Q: The target is a bacterial YCII-related domain-containing protein: MSKKYVMWGSYCDQVLEKRTPHRQDHLDNLQALKNNGQLITIGPTQNLQKVFAVYVADTEAEARSLIEADPYWQHQIWTEYEIYEWVQVF

The starting design is a 94-residue minibinder: SLRAEVERFVEDFLRGGGDYEAAERMLRRVLREFVEAQRRRPGSTPETQEIARQVAAAYLAQFRELAARGDLEAIARLIRQAMRDVESPYAWLA

The predicted pose of the binder on its target:
């Protein structure tokens, strides 16, 4: 039975410059996750300091592996994150 | 359309062995349209316009690195991504 997991993560300093070599791969990964039903939504805060996302996975360990496979994690564009199992009410 | 011109350019660029001056001109043209489109957008602010200019500068910096390495496929992908950013009101922030 799949569950939903909130990711609340941090971007690195100088994110607009540092992300650029990896951004195409990141966007391709997000599209694949969305097509597979593994990502519900994602977006940065307006100040570009934080990312909020909702993943679909059977376990927290699986959700963490989805986050950590992202090129932004792999290339330290995302520097840390919290994860919470989430119950959608609306 | 600019999208069609970009697609034709990228095909010729990859076939023709990499005219980097032409690739830079195409990228700058796409980035000018990107910045102008963001300036015209309802809800545009000086802050969002500055972020758009910073995005454009990051594209040009990446182009220079790719051109120095001779990575034609990565240059083609970069130009295509910039064109997608012209067309998407949200993706360029991600």
């Amino acid at each position: 039975m799949s569950k939903k997991y909130v990711m609340w993560g941090s971007y690195c300093d100088q994110v607009l410059e540092k992300r650029t070599p990896h951004r195409q791969d990141h966007l391709d990964n997000l599209q694949a996750l969305k097509n597979n039903g593994q990502l519900i939504t994602i977006g940065p805060t307006q100040n570009l300091q934080k990312v909020f996302a909702v993943y679909v996975a059977d376990t927290e360990a699986e959700a963490r592996s989805l986050i950590e496979a992202d090129p932004y994690w792999q290339h330290q564009i995302w520097t840390e994150y919290e994860i919470y199992e989430w119950v959608q009410v609306f | 359309s600019l999208r069609a011109e970009v697609e034709r350019f990228v095909e010729d660029f990859l076939r023709g062995g990499g005219d980097y001056e032409a690739a830079e001109r195409m990228l700058r043209r796409v980035l000018r349209e990107f910045v102008e489109a963001q300036r015209r957008r309802p809800g545009s602010t000086p802050e969002t316009q500055e972020i758009a200019r910073q995005v454009a500068a990051a594209y040009l910096a990446q182009f220079r690195e790719l051109a120095a390495r001779g990575d034609l496929e990565a240059i083609a992908r970069l130009i295509r991504q910039a064109m997608r950013d012209v067309e998407s009101p949200y993706a360029w922030l991600a």

Where do they meet?

A: The binder's third and fourth helices and its tail loop face a largely helical stretch of the target, including L16, E17, R19, R23 and L27, along with strand residues I42 and P44. Every structure here, and every gain, loss or tie, is computed rather than measured.

Q: The first mutant has Q to R at position 54, in helix 3, and A to L at position 94, in the tail. Q54 grazes target L16, and A94's backbone hydrogen-bonds to target R19 and Y72. Is predicted binding stronger or weaker?

A: Stronger, making this the best design so far. R54 rests against target L16 and forms a salt bridge with E17. L94 keeps the Y72 bond, loses the R19 bond and meets target L27 and I42. Both charge pairing and hydrophobic burial may contribute.

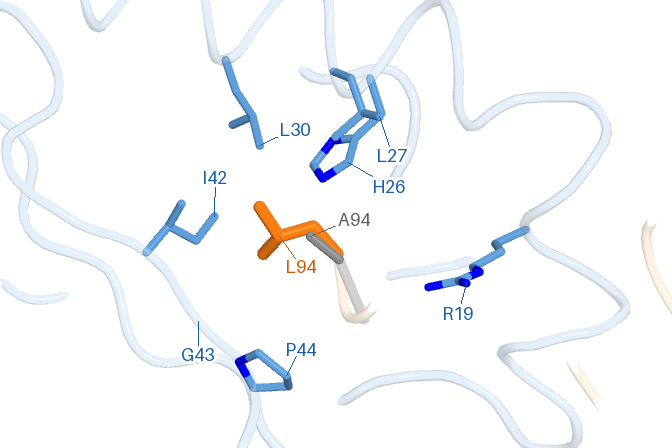
A to L at position 94 near target L27 and I42, with the old side chain gray, the new one orange and target residues blue. Each close-up shows one of several predicted models, with close polar atoms joined by dashes; the text counts only contacts that most of the models share.

Q: Building on that, take V to D at position 55 and Q to T at position 81. V55 contacts target L16, while Q81, in helix 4, skims R23, Q24 and L27. True or false: this costs predicted binding.

A: True, binding is lost, although D55 adds a salt bridge to target R19 and T81 hydrogen-bonds to Q24. Placing a charge against hydrophobic L16 may outweigh both.

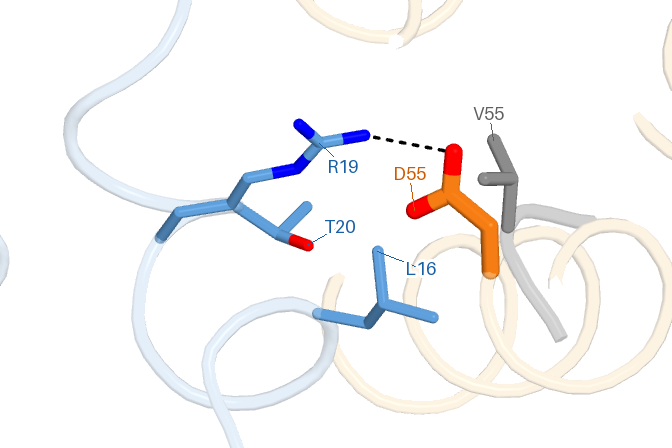
V to D at position 55, beside target L16, R19 and T20.

Q: Is R to K at position 77, where helix 4 brushes target Q24, neutral?

A: Yes, it is predicted to be neutral, and R77 stays. Lysine keeps the charge and the faint contact, which probably explains the tie.

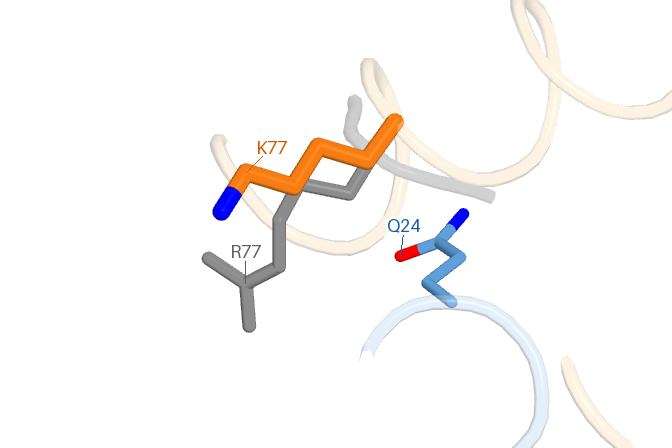
R to K at position 77, beside target Q24.

Q: Does binding rise after R to Q at position 54, where arginine engages target L16 and E17?

A: No, it is predicted to fall. Glutamine loses the salt bridge and hardly reaches L16, and binder A58 loses contact with E17. This single mutation shows that R54 matters in its own right.

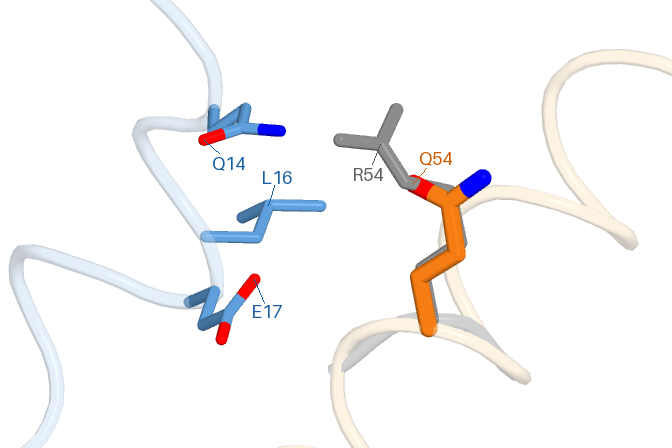
R to Q at position 54, near target Q14, L16 and E17.

Q: And R to H at position 54, replacing that same arginine: stronger or weaker?

A: Weaker, by prediction. Histidine only grazes target L16 and E17. Shorter and mostly uncharged, it probably cannot supply arginine's reach or charge pairing.

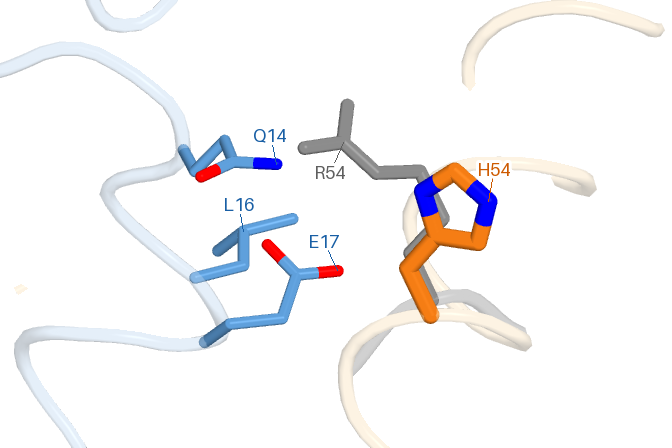
R to H at position 54, near target Q14, L16 and E17.

Q: Tail residue L93 lies against target P44. True or false: L to V at position 93 costs binding.

A: True, predicted binding drops. Valine still touches P44 and adds target L48, while binder A58 loses E17. The contacts don't clearly explain the drop.

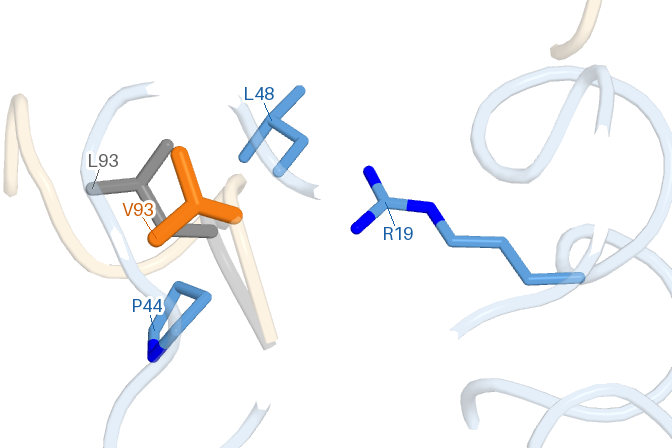
L to V at position 93, near target R19, P44 and L48.

Q: Consider A to E at position 91 with W to Q at position 92. The old backbones hydrogen-bond to target R23 and R19, respectively. Is this neutral?

A: No, it is predicted to be highly detrimental. E91 finds no lasting partner, and Q92's backbone bonds to R23 instead of R19. Binder Y59 loses target R23, and binder L93 loses P44, suggesting that the tail shifts.

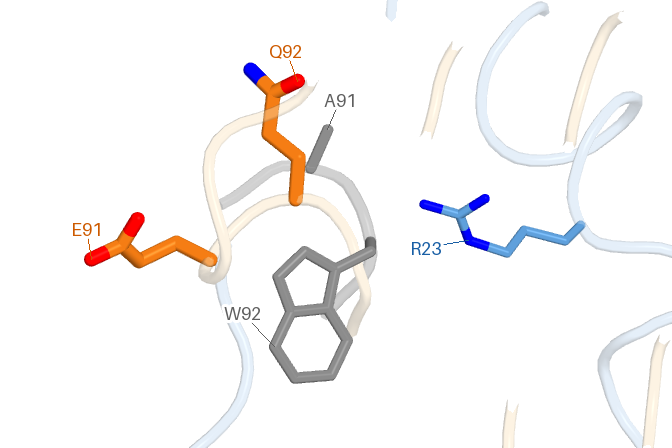
A to E at position 91 and W to Q at position 92, beside target R23.

Q: Does binding rise with V to L at position 55 and L to Y at position 94? V55 touches target L16, and L94 contacts L27, I42 and Y72.

A: No, predicted binding falls sharply. L55 makes only glancing contacts. Y94 meets target L27, L30 and P44 but leaves I42, and its backbone bond moves from Y72 to R23. Either larger side chain may fit poorly.

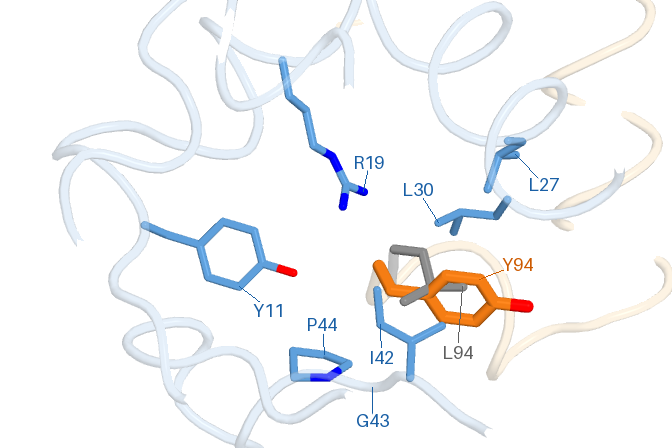
L to Y at position 94, among target residues including L27, L30, I42 and P44.

Q: Next come Y to G at position 59 and Q to Y at position 81. Y59 hydrogen-bonds to target R23, and Q81 skims R23, Q24 and L27. Stronger or weaker?

A: Weaker in the predictions. Y81 leans on target L27 and hydrogen-bonds to D28, but G59 holds nothing, and binder positions 54, 58 and 62 lose contacts. Glycine may loosen helix 3 as well as giving up R23.

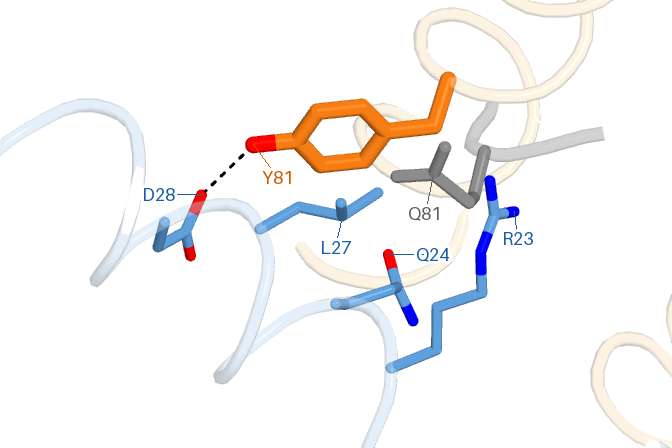
Q to Y at position 81, near target R23, Q24, L27 and D28.

Q: True or false: R to Q at position 54 with I to L at position 79 costs binding. R54 engages target L16 and E17, while I79, in helix 4, has no regular target partner.

A: True, the mutant is expected to bind less well. Q54 keeps L16 but loses E17, and L79 stays out of the interface. The missing salt bridge is again the likely cause.

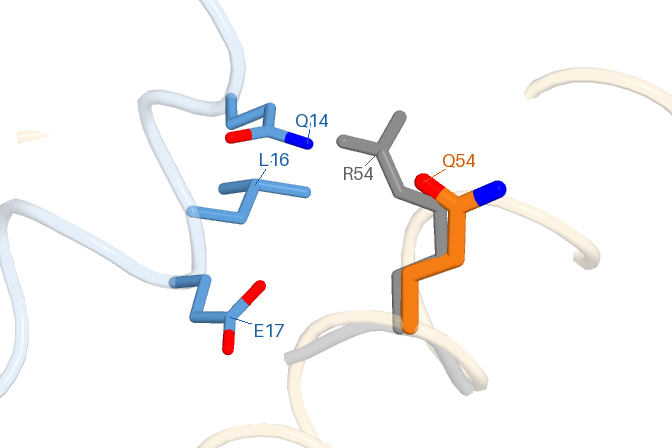
R to Q at position 54, with target Q14, L16 and E17.

Q: Is R to P at position 84 with L to G at position 94 neutral? R84 hydrogen-bonds to target Q24, and L94 contacts L27, I42 and Y72.

A: No, it's computed to be detrimental. P84 loses Q24, and G94 offers only backbone bonds to target R19 and R23. Proline may distort helix 4, and glycine has no side chain to bury.

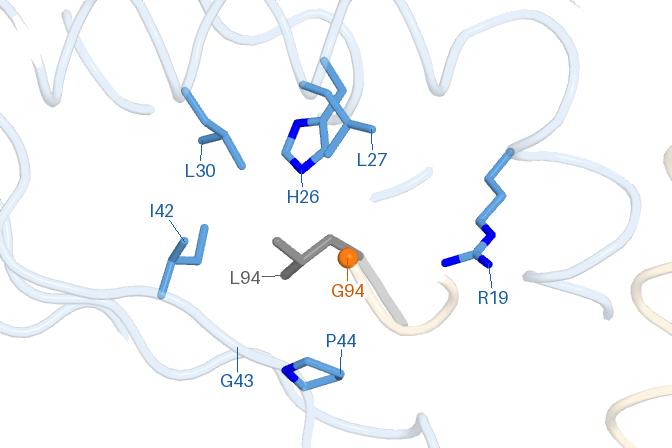
L to G at position 94, near target R19, L27 and I42.

Q: V55 touches target L16, and binder D85 forms a salt bridge with R23. Does binding rise after V to M at position 55 and D to H at position 85?

A: No, predicted binding falls steeply, and the binder cannot be placed reliably, so new contacts are unknown. Crowding at 55 or the lost charge at 85 could be responsible.

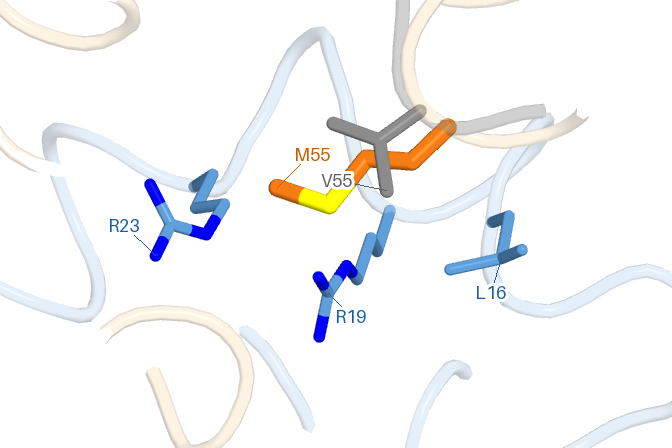
V to M at position 55, near target L16, R19 and R23.

Q: What about A to H at position 58 with L to I at position 94? A58 sits against target E17, and L94 contacts L27, I42 and Y72. Stronger or weaker?

A: Far weaker, by prediction, with no trustworthy arrangement of the complex. Histidine's bulk or isoleucine's different branching might interfere, but their effects cannot be separated.

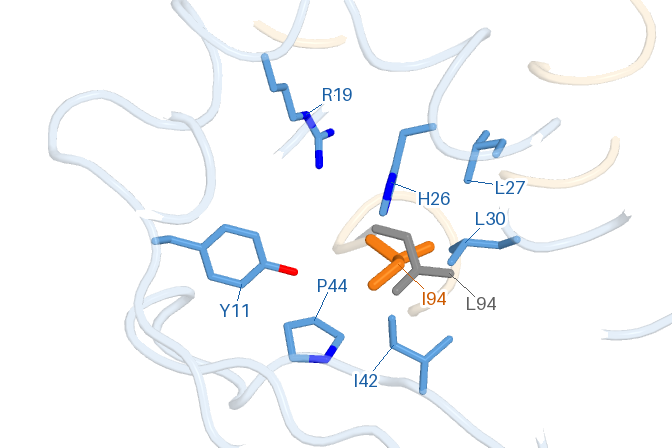
L to I at position 94, near target L27, L30 and I42.

Q: In helix 3, Q62 lies over target T20 and P21. True or false: Q to Y at position 62 costs binding.

A: False; it gains predicted binding and becomes the best design so far. Tyrosine touches the same residues, but its flat ring probably covers the proline and the threonine's methyl group better.

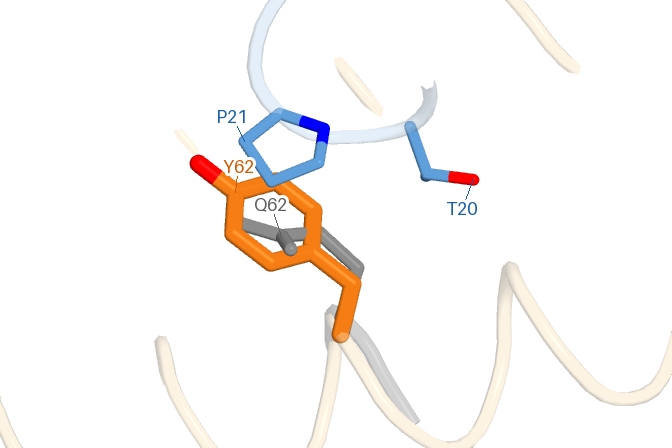
Q to Y at position 62, beside target T20 and P21.

Q: From there, is R to Q at position 54 with Y to A at position 62 neutral? R54 holds target L16 and E17, and Y62 covers T20 and P21.

A: No, it's very detrimental to modelled binding. Q54 merely brushes L16, and A62 scarcely reaches T20. Helix 3 seems to lose its hold at both places.

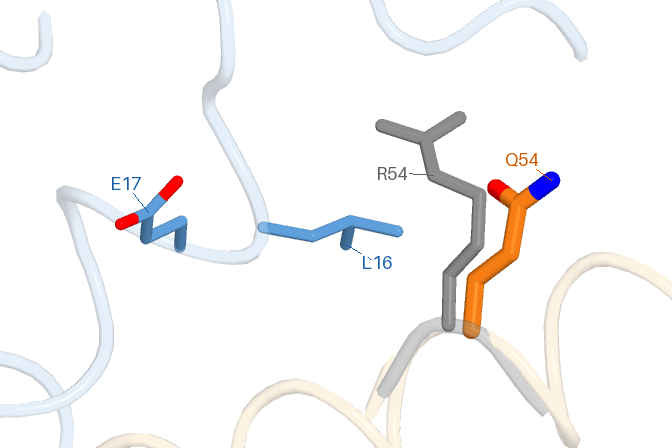
R to Q at position 54, beside target L16 and E17.

Q: Also in helix 3, I51 contacts target L48 and Y59 hydrogen-bonds to R23. Does binding rise after I to L at position 51 and Y to E at position 59?

A: Yes, predicted binding rises, and both mutations join the best design so far. L51 spans target L16 and L48, and E59 forms a salt bridge with R23. Binder R77 also pairs with target D28, and binder Q81 settles against L27. Broader hydrophobic contact and charge pairing may both help, but neither mutation is tested alone.

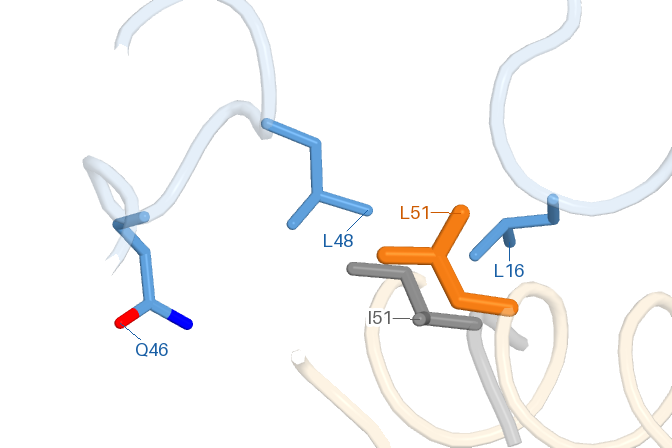
I to L at position 51, near target L16, Q46 and L48.

Q: Now take A to T at position 58 and W to E at position 92. A58 touches target E17, and W92's backbone bonds to R19. Stronger or weaker?

A: Predicted to be weaker. E92 keeps the backbone bond and T58 touches target L16 and E17, but binder R54 loses its salt bridge. Threonine may displace that arginine, or tryptophan may help shape the tail.

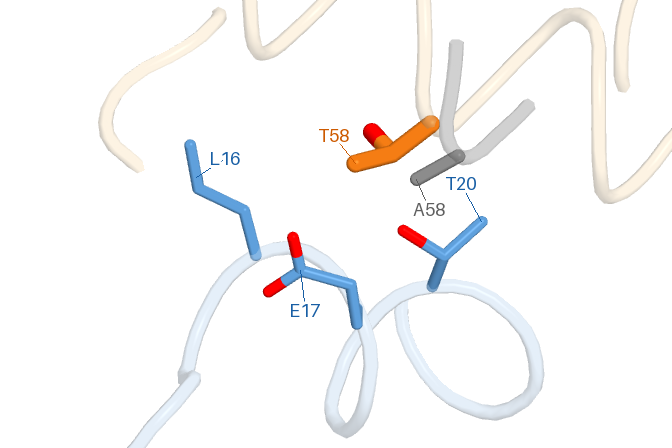
A to T at position 58, near target L16, E17 and T20.

Q: Which design is best overall?

A: The one carrying L51, R54, E59, Y62 and L94. It is predicted to bind far better than the start, with a confidently modelled interface: SLRAEVERFVEDFLRGGGDYEAAERMLRRVLREFVEAQRRRPGSTPETQELARRVAAAELAYFRELAARGDLEAIARLIRQAMRDVESPYAWLL

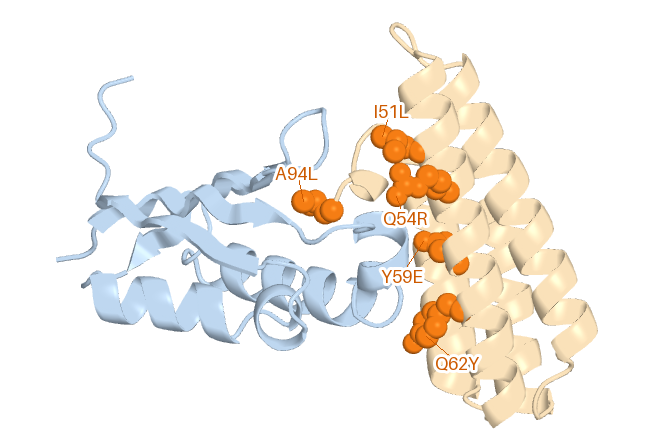
The final complex, with the target pale blue, the binder pale orange and side chains that differ from the start as orange spheres.

Q: What does this target want from a binder?

A: The predictions favor complementary charges around snug hydrophobic contacts. For charge, that means arginine at 54 for target E17, acids at 59 and 85 for target R23, and a basic residue at 77 near target D25 and D28. For packing, they favor leucine at 51 and valine at 55 against target L16, tyrosine at 62 over T20 and P21, and leucines at 93 and 94 against P44 and I42. The tail's backbone adds hydrogen bonds to target R19, R23 and Y72.

They disfavor glutamine or histidine at 54 and valine at 93. Paired mutations, where blame is less certain, also argue against charge or extra bulk at 55, larger residues at 58, glycine or proline within the helices, losing the acid at 85, polar replacements at 91 and 92, and exchanging the leucine at 94.